Mutational analysis of a nanobody designed against an HPt domain-containing protein

The target is an HPt domain-containing protein from Gammaproteobacteria, and the sequence used may represent just one domain: MIDKQKFQEIKEIMGDGFDDFIKLFLQELQADIDILQHTADFDIIHLKAHSQKSSCLLMGAIELADIFLHIEQLAKDKKNVVKLIDKLPVLLKKISQIL

The site is mostly helical, with a hydrophobic patch bordered by charged, largely acidic residues. The binder is a 120-residue nanobody that starts as: QVQLQESGGGLVQAGGSLRLSCAASGSDYIIIAYGWYRQAPGKEREFVAGIANPTLIVYADSVKGRFTISRDNDTVYLQMNSLKPEDTAVYYCAALAQPRSDPFVSGSYWGQGTQVTVSS

All structures and binding outcomes here are computational predictions, and none has been measured. Numbering is sequential along each chain and follows no antibody scheme. Mutations always refer to the binder.

Initially, binder F47 covers target residues 14–17, binder A52, L56 and V58 surround target F21, and the CDR3 loop meets target K6, E9, I10, E12 and I13. This design is the first lead.

(1) The first variant carries D28E, Y34F, L56R and F104Y. L56 rests against target F21, L24 and F25, Y34 grazes target I13 and M14, F104 grazes target K6, and D28 has no stable partner. The variant is predicted to bind better and becomes the current lead. R56 keeps the hydrophobic contacts, adding a salt bridge to target E28 and a hydrogen bond to target S55. Y104 lies against target L57 and I62 and hydrogen-bonds to D66, while binder T55 bonds to target E28. Arginine and tyrosine probably suit the patch's edge by combining nonpolar bodies with polar tips, though neither is tested alone.

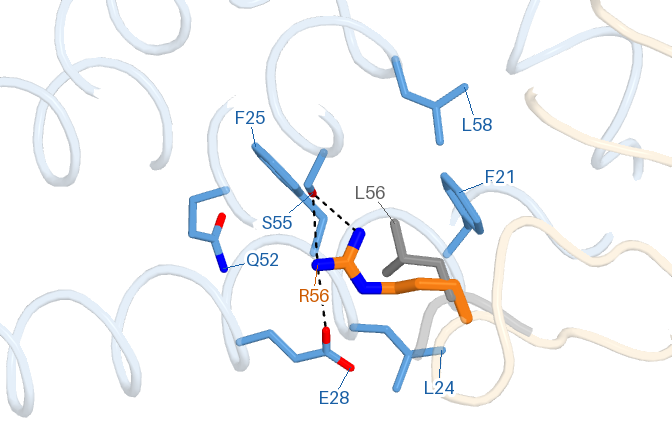
L56R, with the old side chain gray, the new one orange, and target residues including F21, E28 and S55 blue. In every panel, a dashed line is a polar contact in that particular model; only those that persist from model to model count as bonds in the text.

(2) A33M, T55Y, R56K and I57D come together. T55 and R56 both engage target E28, while A33 lightly touches target I10, I13 and M14, and I57 brushes target L24. Predicted binding is far worse. K56 keeps the salt bridge but loses target L24, F25 and S55, and Y55 loses its hydrogen bond. These losses may outweigh the closer hydrophobic contacts of M33.

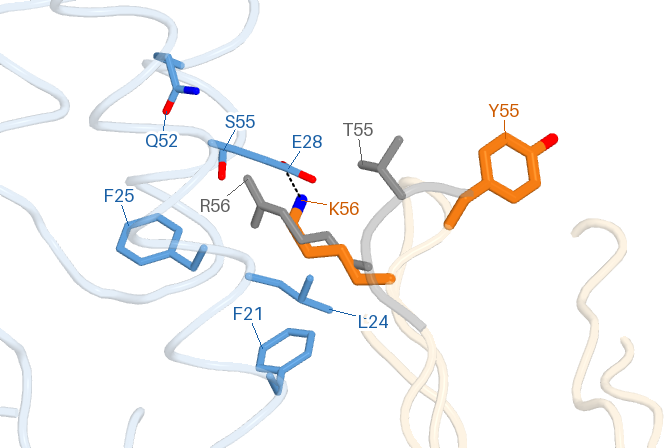
R56K and T55Y beside target F21, L24, F25, E28 and S55.

(3) R56L, D102N, V105I and S108N alter the arginine paired with target E28, two residues without stable contacts, and a serine bonded to target E12. The variant is predicted to bind about as well as the current lead, which stays. L56 gives up the salt bridge and hydrogen bond, whereas N108 adds contacts with target E9 and I13, so loss and gain may cancel.

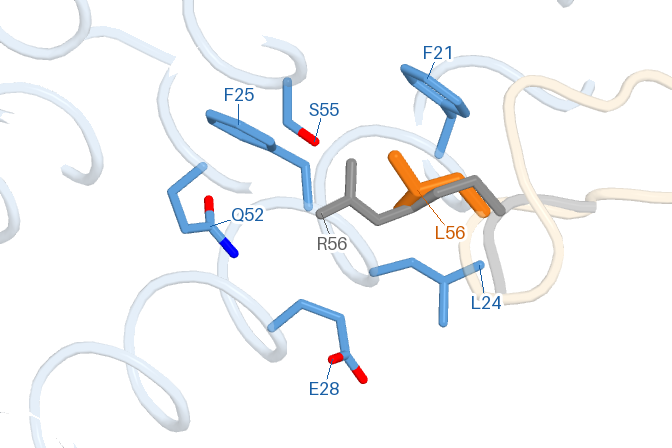
R56L beside target F21, L24, F25 and E28.

(4) G35R, A52V, I57L and Y104K are combined. G35 and I57 graze target I13 and L24 respectively, A52 meets target F21, and Y104 engages target L57, I62 and D66. The set is predicted to impair binding severely. The nanobody cannot be placed reliably, so its contacts are unknown, though arginine may not fit the space a glycine leaves.

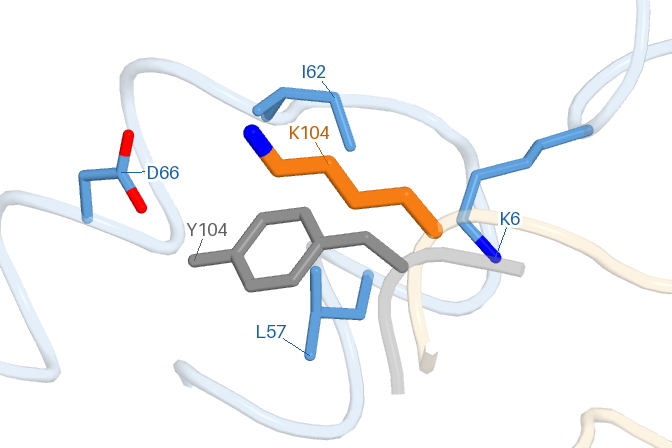
Y104K laid onto the lead's pose, with target K6, L57, I62 and D66.

(5) A52S and S106G change an alanine against target F21 and a serine hydrogen-bonded to target E9. This pair is predicted to bind worse. S52 still meets the ring, but G106 loses the bond. Either that loss or placing a hydroxyl on a hydrophobic surface could be responsible.

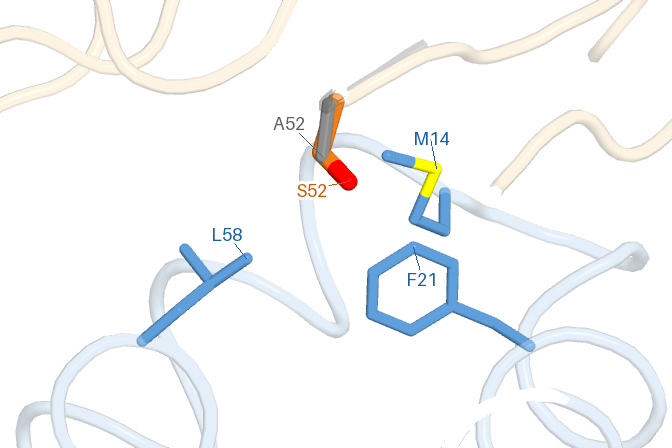
A52S beside target M14, F21 and L58.

(6) G35N and V58R replace the glycine near target I13 and a valine nestled against target M14, G17, D20 and F21. The variant is predicted to bind much worse, and its orientation is uncertain. Both side chains become larger and more polar, which plausibly disrupts a close hydrophobic fit.

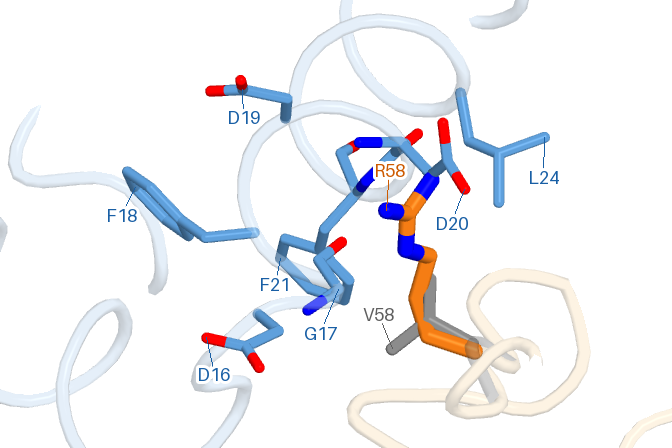
V58R laid onto the lead's pose, with target G17, D20, F21 and L24.

(7) Y104W and V105Y alter the tyrosine bonded to target D66 and its neighbour, which has no stable partner. Together they are predicted to impair binding. W104 contacts target K6 and I62 but loses L57 and D66, and Y105 gains nothing. The missing tyrosine hydroxyl at 104 is a likely contributor.

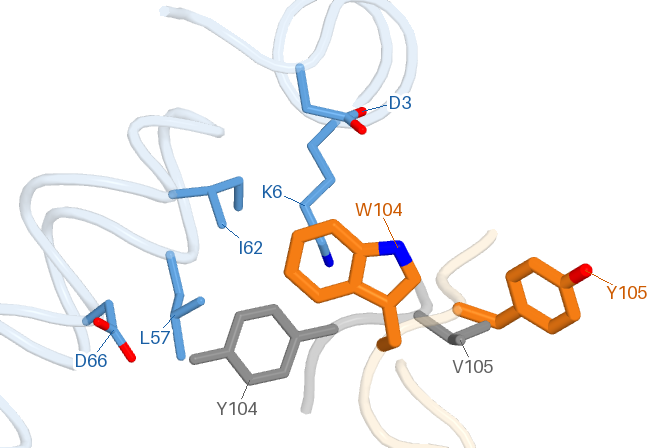
Y104W and V105Y beside target K6, L57, I62 and D66.

(8) This variant carries G35T, L96I, S106N and G107P. L96 lies against target E9, I10 and I13, S106 and G107 adjoin target E9, and G35 is near target I13. It is predicted to bind far worse, with no dependable model of the complex. Replacing two glycines, one with rigid proline, may strain the backbone.

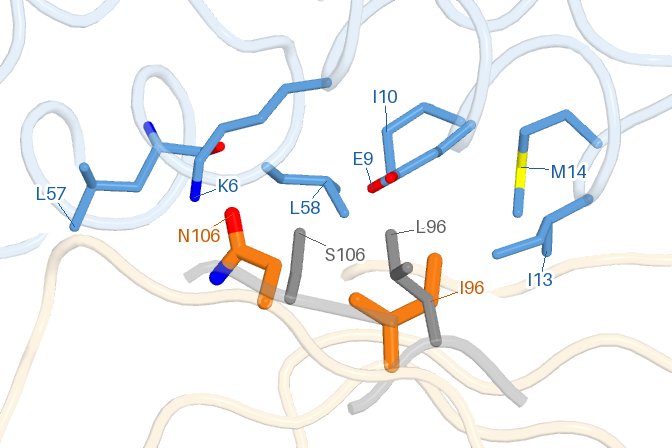
L96I and S106N beside target K6, E9, I10 and I13.

(9) G50S and Y104F affect a glycine skimming target M14 and the tyrosine bonded to target D66. The pair is predicted to impair binding greatly, leaving the placement unresolved. Phenylalanine cannot make that bond, but the starting design forms an interface with F104, so crowding at position 50 is also suspect.

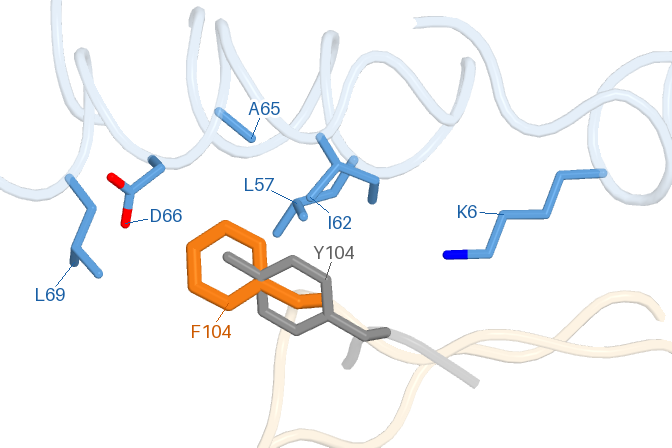
Y104F beside target L57, I62 and D66.

(10) F34Q, I51E, S106P and G107D are made together. F34 and I51 lightly contact target M14, while S106 bonds to target E9 and G107 brushes it. Binding is predicted to be much worse, and no reliable arrangement emerges. Losing two hydrophobic side chains may unsettle the nanobody's fold, and D107 could repel target E9.

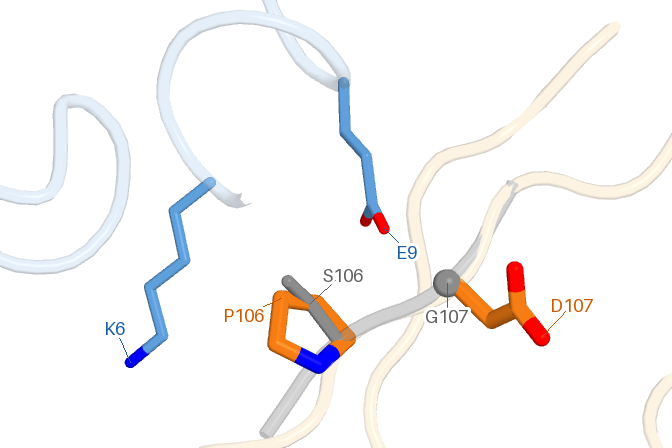
S106P and G107D beside target K6 and E9.

(11) A33P and V105I change an alanine close to target I10, I13 and M14 and a valine without lasting contacts. The variant is predicted to bind far worse and cannot be positioned with confidence. Because V105I appears tolerated in variant 3, backbone distortion by proline is the likelier cause.

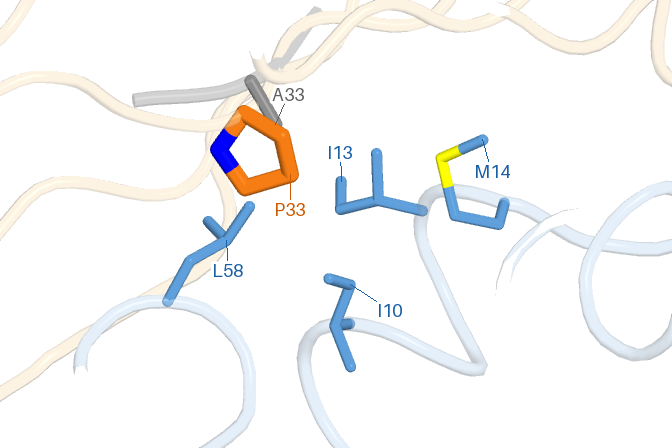
A33P beside target I10, I13, M14 and L58.

(12) I32A, G35V, A52M and V58H alter residues next to target L58, I13, F21 and the M14–F21 stretch, respectively. They are predicted to impair binding sharply. V35 and M52 gain hydrophobic contacts, but H58 loses target M14 and G17, binder L96 loses target I13, and binder S108 loses its bond to target E12. Added bulk may shift the whole interface.

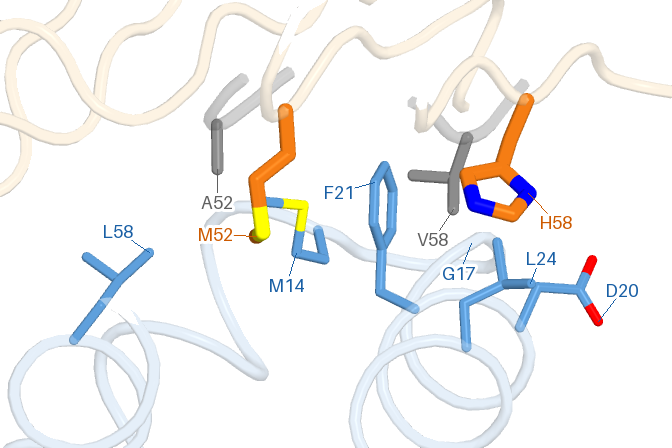
V58H and A52M beside target M14, D20, F21 and L58.

(13) P99R and S108N replace a proline with no stable contact and the serine bonded to target E12. The variant is predicted to bind better and becomes the current lead. N108 keeps that bond, adds one to the backbone of target E9, and rests against target E9 and I13. R99 finds no partner, so the longer amide is the likelier contributor, consistent with variant 3.

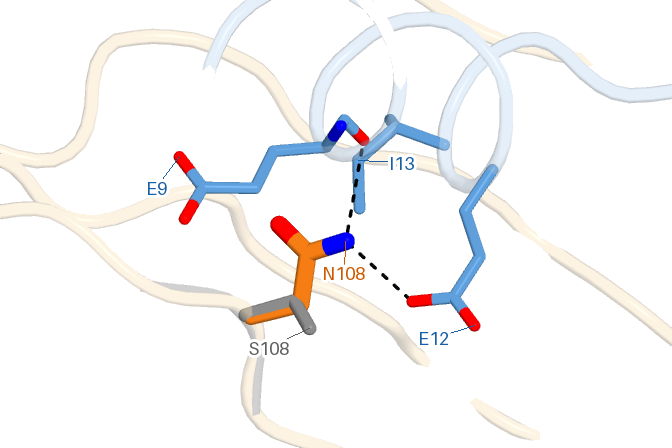
S108N beside target E9, E12 and I13.

(14) I57R, L96Y, S106A and N108E change a residue brushing target L24 and three that together hold target K6, E9, I10, E12 and I13. Predicted binding is far worse, and the contacts cannot be assigned. E108 would face two target glutamates, A106 lacks the bonding hydroxyl, and Y96 may be too large.

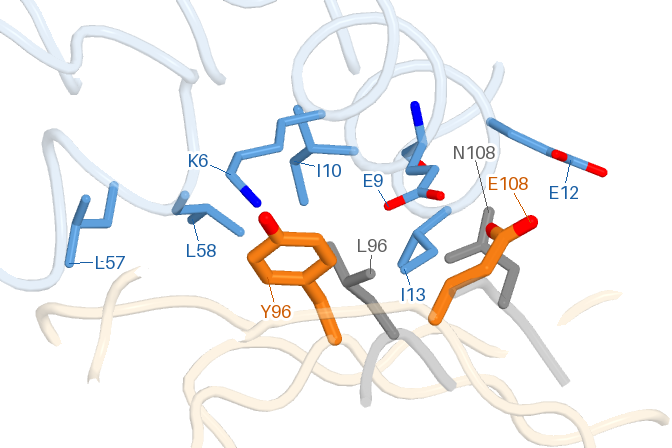
L96Y and N108E beside target E9, I10, E12 and I13.

(15) I32M, Q98E, D102N and G107S are combined. I32 rests on target L58, Q98 grazes target K6 and L57, G107 grazes target E9, and D102 has no stable partner. The mutations are predicted to improve binding, and all pass into the current lead. E98 forms a salt bridge with target K6, and binder L96 and P103 gain target L58 and L57 respectively, although M32 makes only light contact. The new charge pair is a plausible explanation, but it is not isolated.

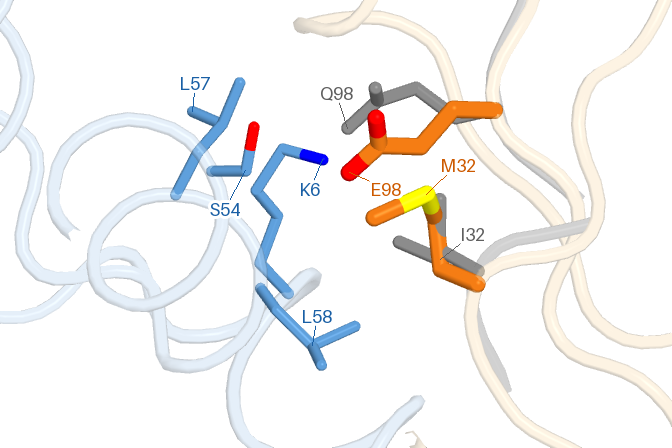
Q98E and I32M beside target K6, S54, L57 and L58.

(16) V58I, P103A, Y104E and N108F alter residues whose partners include target F21, K6, D66 and E12, respectively. The variant is predicted to bind much worse, without a trustworthy placement. E104 may repel target D66, and F108 cannot reproduce the amide's hydrogen bonds.

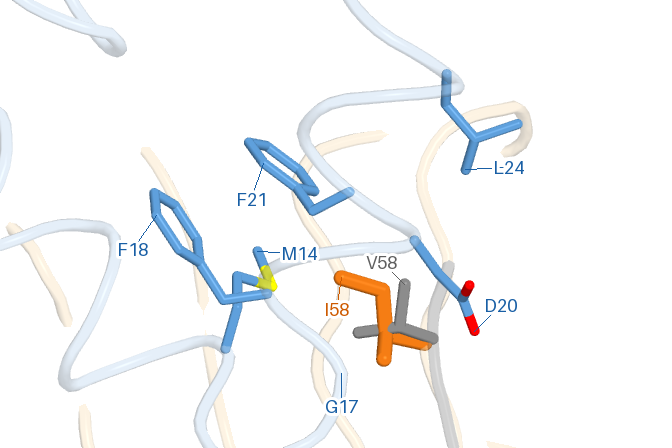
V58I laid onto the lead's pose, with target M14, G17, D20 and F21.

(17) A33W, T55N, V58M and A94Y are introduced. Both alanines skim target I13, T55 bonds to target E28, and V58 sits against target M14, G17, D20 and F21. The set is predicted to impair binding heavily. The bound geometry is uncertain, but two large aromatics in place of alanines could overfill the interface.

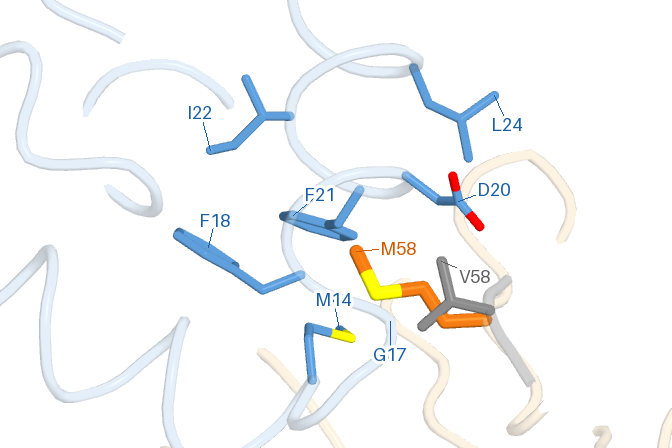
V58M laid onto the lead's pose, with target M14, G17, D20 and F21.

(18) I51P and I57L change residues in faint contact with target M14 and L24, respectively. This pair is predicted to bind far worse. P51 meets target M14 and F21, but binder A52 loses target F21, and binder F47 loses target G15 and D16. Proline may reshape the start of CDR2 at its neighbours' expense.

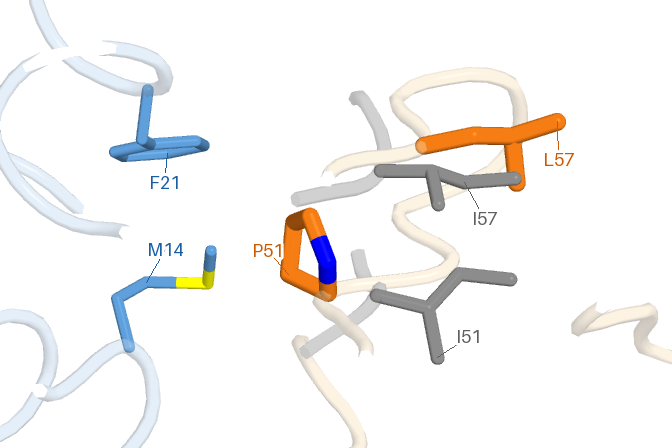
I51P and I57L with target M14 and F21.

The best design is variant 15, which accumulates D28E, I32M, Y34F, L56R, Q98E, P99R, D102N, F104Y, G107S and S108N. It is predicted to bind far better than the starting design, and its interface is modelled with confidence.

Final sequence: QVQLQESGGGLVQAGGSLRLSCAASGSEYIIMAFGWYRQAPGKEREFVAGIANPTRIVYADSVKGRFTISRDNDTVYLQMNSLKPEDTAVYYCAALAERRSNPYVSSNYWGQGTQVTVSS

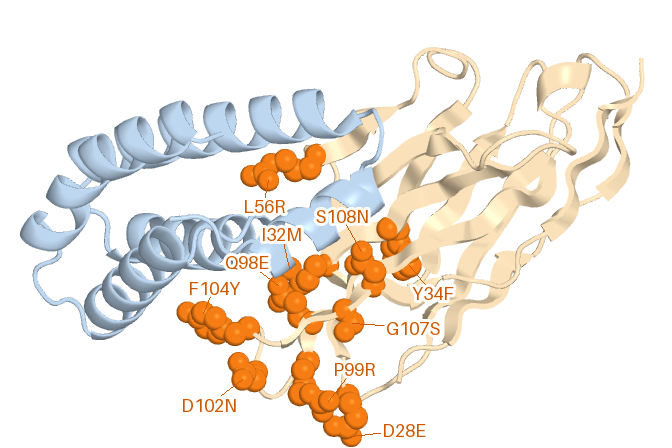
The final complex, with the target pale blue, the binder pale orange, and side chains that differ from the start as orange spheres.

For this target, the predictions favor a snug hydrophobic centre, with binder F47 over target residues 14–17, compact A52 and V58 against target F21, and L96 against target I10, I13 and L58. Around it they favor matched polar groups: binder T55 and the long, basic R56 at target E28, acidic E98 at target K6, the hydroxyl-bearing ring of Y104 at target D66, and neutral hydrogen bonders S106 and N108 along target E9 and E12.

The predictions disfavor added bulk at binder positions 33, 35, 50 and 58, proline at 33, 51, 106 or 107, and acidic residues at 104, 107 or 108, near the target's own carboxylates. Every variant combines several mutations, so these preferences for individual positions remain inferences.